Our target is an LprI-like N-terminal domain protein from Xanthomonas, named for the lysozyme inhibitor LprI: MKRNTMLALVVVLGGLPALAHAQDCEEGATTAAQVRNCLSGKDDALLDKAYAETLRRARTQDATLAPKLSLAQASWLKFAQDSCEYTVASSTLQTNSNDARLMCMQTFIQARIRVLNGYQRALEQER

Our starting binder is a nanobody, numbered sequentially along its chain: QVQLQESGGGLVQPGGSLRLSCAASGTTLSGLKMGWYRQAPGKERELVASILSFGNARYAESVEGRFTISRDNVKNTLYLQMNSLKPEDTAMYYCRDIYADSWGQGTQVTVSS

The two are predicted to dock like this:
């Protein structure tokens, strides 16, 4: 677990056979920045999909919901980014700060996806 | 009120370069999820490049390696550097605050010999 190494991204990406996920981002990458960009792109795509579906359903239900959802998403992003900057700044570990920021944001993104999907499930259960 | 204004479009020969600007007022661009989109005649708007939640960039496959998105927090301006332009890059280009769903008016890019 603490086999995090200075080989950039080893804590998440080192040697795992995650063929459909982390290993795909390691293939063809020659720098830690390339792997980080690939991983953040996958996280962003998953979040975008969840947000787009939630937005579509909100518009179908009531056109006035879309601005409220947009504001909530913008506020969430700022909160997540500020929280992760605090996490990185307050860490006493000698972890690469870009790697630490990525891991922190992945946690917020995954939680946000669960919240967005929960909005849809609540609507389906209102019968 | 949030306003986004694109500039820097124009007519350019294949292989040329342009730098698009998106000036923002009524909001601060730092930390926002921003994107450049384009719409060719008769087509839907498509994402060209975005700045992700960490400030990392993501690009459409058709422009990767040729286009660079960036942000200047002092000038509160989003940029799209477009190099090695091709006729298929001809489109109206828009900047967008993705989560606020705010769009600029667009700037025309025409790549023609």
């Amino acid at each position: 677990m603490k086999r995090n190494t200075m080989l950039a991204l080893v804590v998440v990406l080192g040697g795992l056979p995650a063929l459909a996920h982390a290993q795909d981002c390691e293939e063809g990458a020659t720098t830690a920045a390339q792997v980080r960009n690939c991983l953040s792109g996958k996280d962003d795509a998953l979040l975008d999909k969840a947000y787009a579906e939630t937005l579509r359903r909100a518009r179908t239900q009531d056109a006035t919901l879309a601005p409220k959802l947009s504001l909530a998403q913008a506020s969430w992003l700022k909160f997540a980014q500020d929280s992760c900057e605090y996490t990185v700044a307050s860490s006493t570990l000698q972890t690469n700060s870009n790697d630490a920021r990525l891991m922190c944001m992945q946690t917020f993104i995954q939680a946000r996806i669960r919240v967005l999907n929960g909005y849809q499930r609540a609507l389906e259960q209102e019968r | 009120q949030v306003q986004l204004q694109e500039s820097g479009g124009g007519l350019v020969q294949p292989g040329g370069s342009l730098r698009l600007s998106c000036a923002a007022s009524g909001t601060t661009l730092s930390g926002l999820k921003m994107g450049w989109y384009r719409q060719a005649p008769g087509k839907e708007r498509e994402l060209v490049a975005s700045i992700l939640s960490f400030g990392n960039a993501r690009y459409a496959e058709s422009v990767e390696g040729r286009f660079t998105i960036s942000r200047d927090n002092v000038k509160n301006t989003l940029y799209l550097q477009m190099n090695s332009l091709k006729p298929e890059d001809t489109a109206m280009y828009y900047c967008r605050d993705i989560y606020a769903d705010s769009w600029g008016q667009g700037t025309q890019v025409t790549v023609s010999s």

The site lies on the target's helices. From the binder's CDR1, K33 forms salt bridges with target D44 and D48. CDR2 reaches target S40, D44, D48, Q81, L102 and M105, while Y99 of CDR3 sits among target Y51, Q73, A74 and L77.

The structures and outcomes here are all computed, and none has been tested experimentally. We compare each binder mutant with the baseline, meaning the best design so far.

## Y99D

Y99D is predicted to leave the binder holding the target far less tightly. The tyrosine rests against target Y51, Q73, A74 and L77, and its backbone hydrogen-bonds to S70. With aspartate, the model finds no reliable placement for the binder. A short, charged side chain probably suits this partly nonpolar patch poorly.

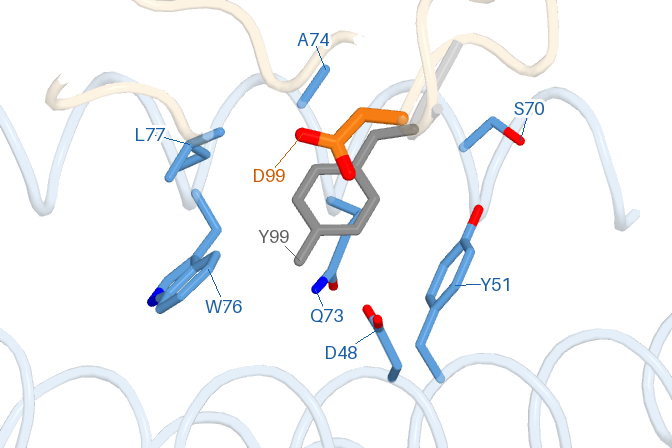
Y99D laid onto the earlier pose, with the old side chain gray, the new one orange, and target residues including Y51 and L77 blue. The close-ups each come from a single predicted structure, whose polar contacts are dashed; the discussion ignores those that don't recur across predictions.

## Y99E

If we make Y99E instead, we again expect far weaker binding. Glutamate reaches a little farther than aspartate, yet the docking remains uncertain. Extra length apparently cannot replace a ring lying against target Y51 and L77.

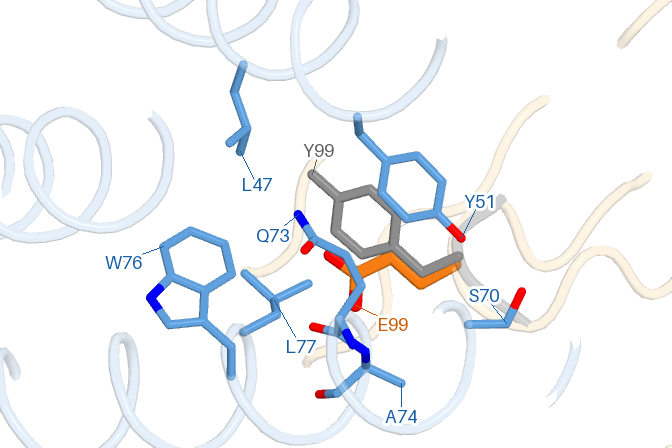
Y99E laid onto the earlier pose, beside target Y51, Q73 and L77.

## R58P

From what the model says, R58P likely has little effect on binding. Arginine's salt bridge with target D48 gives way to proline touching G41. Meanwhile, binder F54 trades target S40 and L102 for R101. The new contacts may offset the losses, but with no clear gain, we keep arginine.

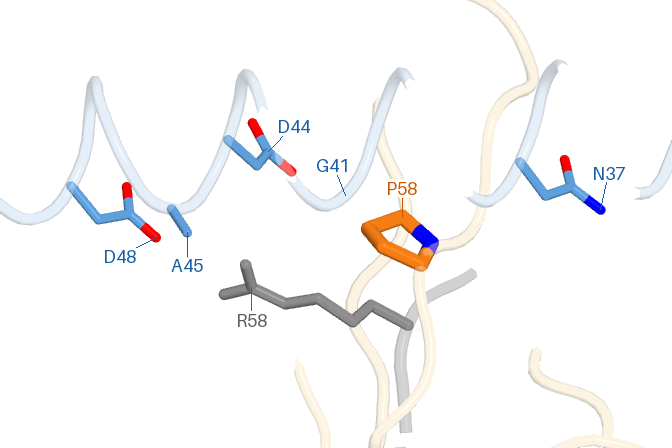
R58P beside target G41, D44 and D48.

## Y99N

For mutant Y99N, predicted binding is greatly diminished. Tyrosine's fit against target Y51 and L77 is replaced by no dependable arrangement. Asparagine is neutral, so negative charge alone seems insufficient to explain the losses at this position.

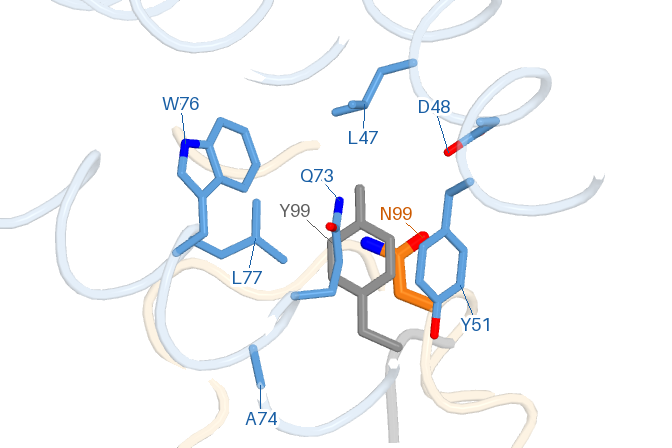
Y99N beside target Y51, A74 and L77.

## K33S

The binder with K33S is expected to bind less avidly than the baseline. Lysine pairs with target D44 and D48, whereas the serine mutant cannot be placed with confidence. Serine presumably lacks both the reach and the charge to engage those carboxylates.

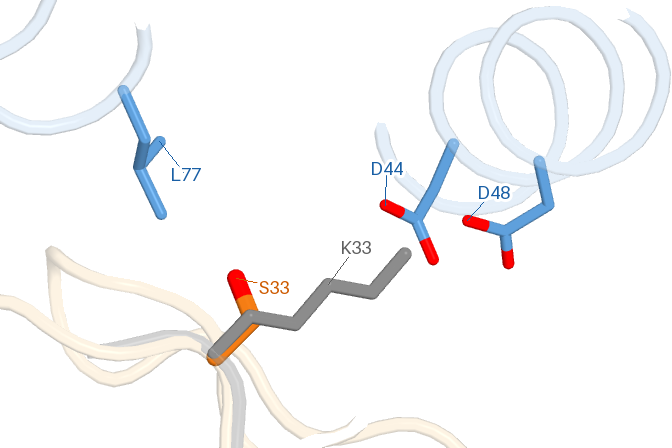
K33S laid onto the earlier pose, near target D44, D48 and L77.

## S53Y

S53Y probably tightens binding, according to the prediction. Serine holds target Q81 through a hydrogen bond from the binder's backbone; tyrosine instead lies against Q81. The larger side chain plausibly covers more of the helix surface. This mutant becomes our baseline.

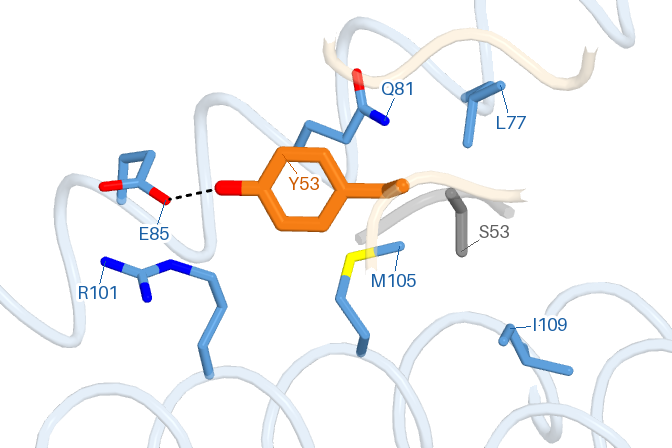
S53Y near target Q81, M105 and I109.

## F54Y

If we now add F54Y, the binder is predicted to bind about as strongly. Phenylalanine contacts target S40, L102 and M105, while tyrosine contacts R101 and M105. The added hydroxyl seems to change the ring's neighbors without a net benefit, so F54 stays.

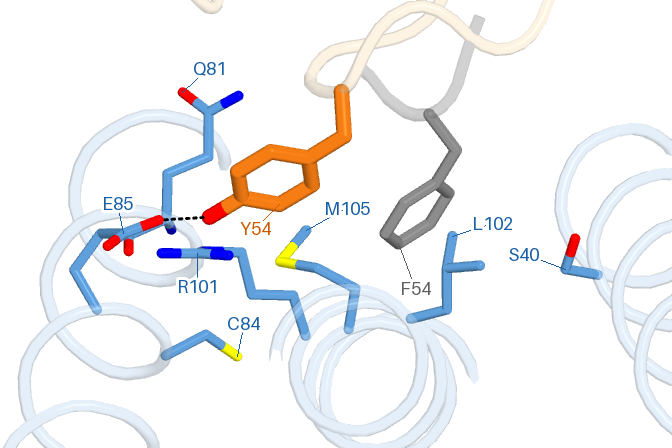
F54Y among target S40, R101, L102 and M105.

## N56I

The model suggests that N56I leaves binding essentially unchanged. Asparagine touches target N37 and hydrogen-bonds to S40. Isoleucine simply leans on S40, which binder F54 stops touching. Nonpolar packing may roughly repay the lost hydrogen bond, and we leave the baseline alone.

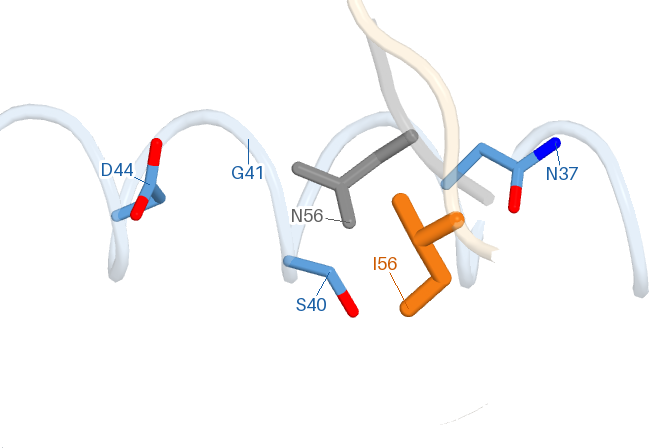
N56I beside target N37 and S40.

## G31Y

In mutant G31Y, computed binding is enhanced. The binder's backbone keeps its hydrogen bond to target Q81, and the new ring meets K78, whose long carbon chain offers a plausible packing surface. Elsewhere, binder Y53 gains target S40 and I109, binder L52 gains S40, and binder F54 loses S40 and L102. The benefit may therefore extend beyond the new ring. We carry G31Y forward.

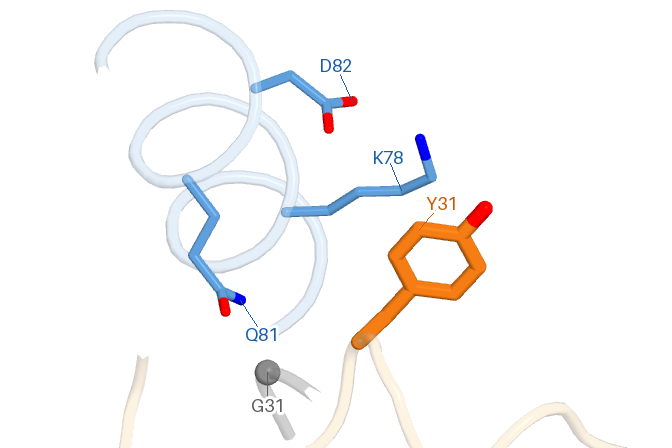
G31Y beside target K78, Q81 and D82.

## N56Y

The binder with N56Y should, by prediction, bind more avidly than the baseline. Asparagine at this stage touches only target S40, whereas tyrosine spans R36, N37 and S40. Binder Y53 also gains a hydrogen bond to the backbone of S40, although binder L52 and F54 lose target S40 and C84, respectively. A broad ring may cover this helix in a way isoleucine cannot. N56Y joins the baseline.

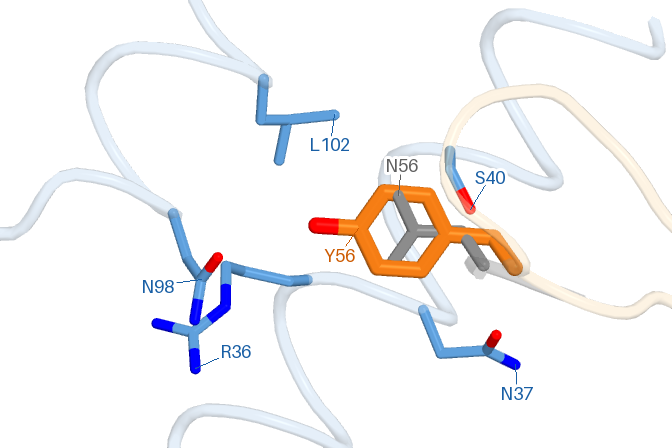
N56Y beside target R36, N37 and S40.

## Y99F

Y99F probably loosens the modelled binding. Phenylalanine keeps the packing against target Y51, Q73, A74 and L77, but its backbone hydrogen bond goes to Y51 instead of S70. Binder Y31 loses its bond to target Q81, while binder L52 and D101 pick up target S40 and R59. Tyrosine's hydroxyl seems to matter, though these contacts do not show exactly why. We keep Y99.

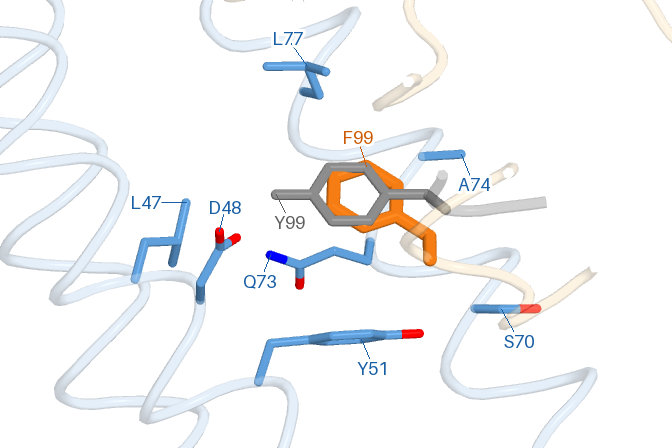
Y99F among target Y51, S70, Q73 and L77.

## Y56Q

If we introduce Y56Q, the binder is expected to bind less strongly. Like tyrosine, glutamine touches target R36 and S40; it also reaches L102 and hydrogen-bonds to the backbone of N37. Other binder residues gain contacts too, though R58 stops packing against target D44. The contacts alone do not explain the drop. Perhaps a rigid ring fits better than a flexible amide, and Y56 stays.

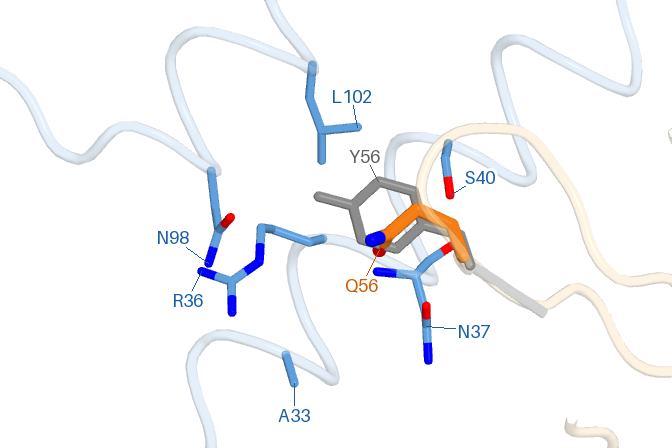
Y56Q near target R36, N37, S40 and L102.

## Y31L

From what the model says, Y31L likely diminishes binding. Tyrosine lies against target K78 and bonds through its backbone to Q81, while leucine makes no lasting contact. Gains at binder L52, Y99 and D101 apparently do not compensate. This suggests that the ring's shape or reach matters beyond simple hydrophobicity, and we retain Y31.

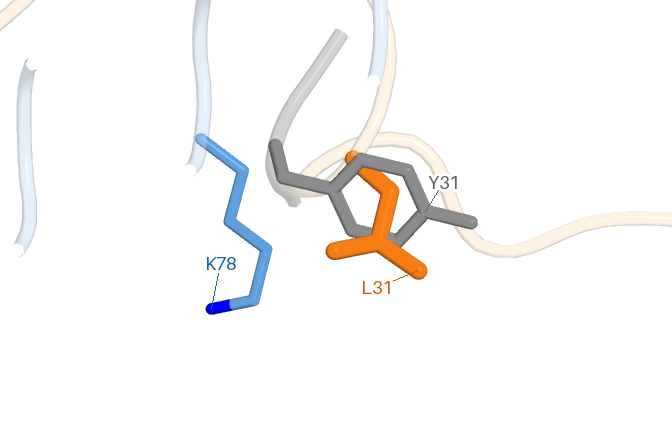
Y31L near target K78, with the old binder laid onto the new pose.

## R58T

For mutant R58T, predicted binding is sharply diminished. In this baseline, arginine lies along target G41, D44 and A45 and forms salt bridges with D44 and D48. Threonine holds none of these steadily, and the binder shifts. Binder Y31 leaves target K78, binder Y53 loses its hydrogen bond to S40, and binder F54 trades Q81 for L102.

Recall that proline is tolerated here in the starting design. Arginine may matter more now that it makes more contacts, or proline may offer something threonine cannot. Since the backgrounds differ, we cannot separate these explanations. R58 stays.

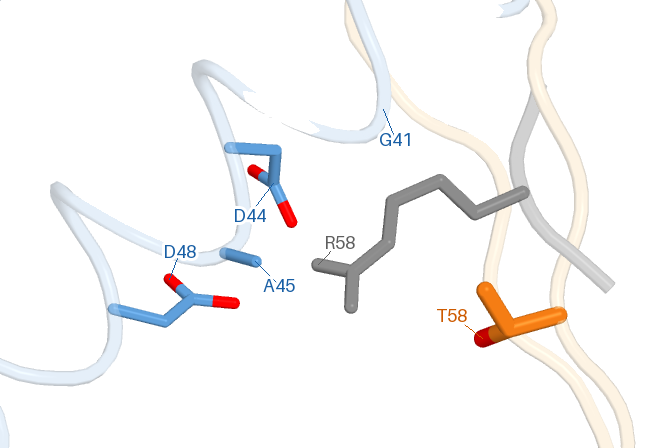
R58T beside target G41, D44, A45 and D48.

## Y99K

The binder with Y99K is expected to bind far less avidly than the baseline. Without tyrosine against target Y51, Q73, A74 and L77, no convincing complex emerges. A long, positively charged chain seems no more suitable here than the acids.

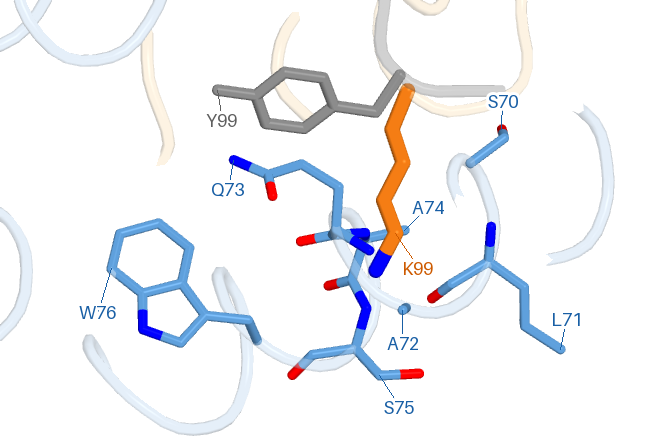
Y99K laid onto the earlier pose, near target S70, Q73 and A74.

## Y99G

Y99G, too, is predicted to leave binding far looser. Glycine removes the side chain that meets target Y51 and L77, and the binder's placement becomes uncertain. Since no charge or bulk is introduced, lost packing is a likely cause, perhaps with added loop flexibility. The baseline stands.

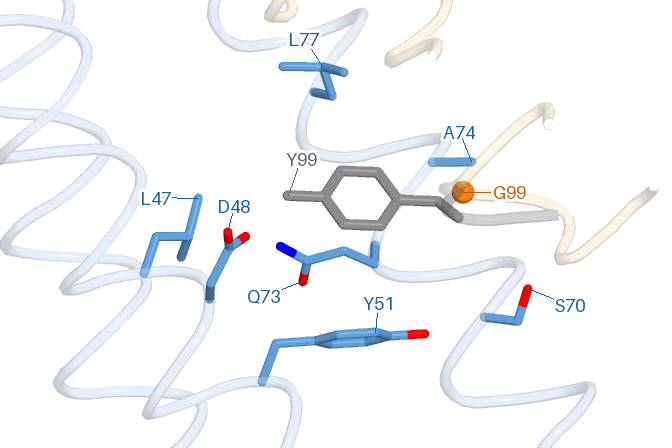
Y99G laid onto the earlier pose, near target Y51, A74 and L77.

## What this target wants

Our best design is S53Y+G31Y+N56Y, with a confidently modelled interface and far better predicted binding than the start: QVQLQESGGGLVQPGGSLRLSCAASGTTLSYLKMGWYRQAPGKERELVASILYFGYARYAESVEGRFTISRDNVKNTLYLQMNSLKPEDTAMYYCRDIYADSWGQGTQVTVSS

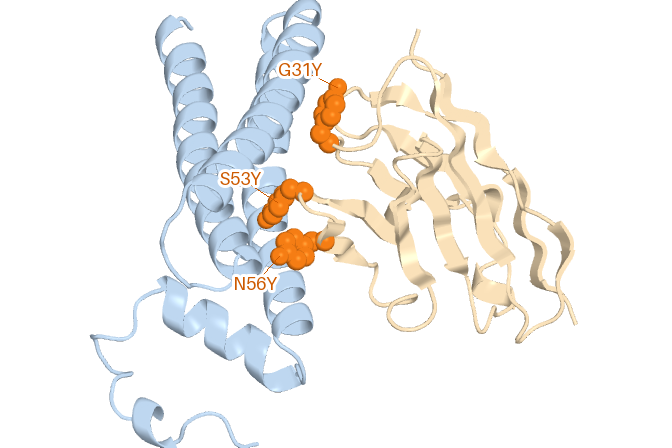
The whole final complex, with the target pale blue, the binder pale orange, and the side chains of S53Y+G31Y+N56Y as orange spheres.

The predictions favor a binder that pairs positive charges with the target's acidic patch and lays aromatic rings on the surrounding helices. Binder K33 and R58 supply the charges, both meeting target D44 and D48. Binder Y99 covers the patch around target Y51 and L77, where even phenylalanine falls short.

They also favor tyrosine at binder position 31, against target K78; at 53, against S40, Q81, M105 and I109; and at 56, against R36, N37 and S40. At binder position 54, beside target M105, phenylalanine and tyrosine fare about equally.

Above all, the predictions argue against small, amide or charged replacements for Y99, and against threonine at 58 once the new tyrosines are present. They also disfavor shortening K33 to serine, or exchanging the rings at 31 and 56 for leucine and glutamine, respectively.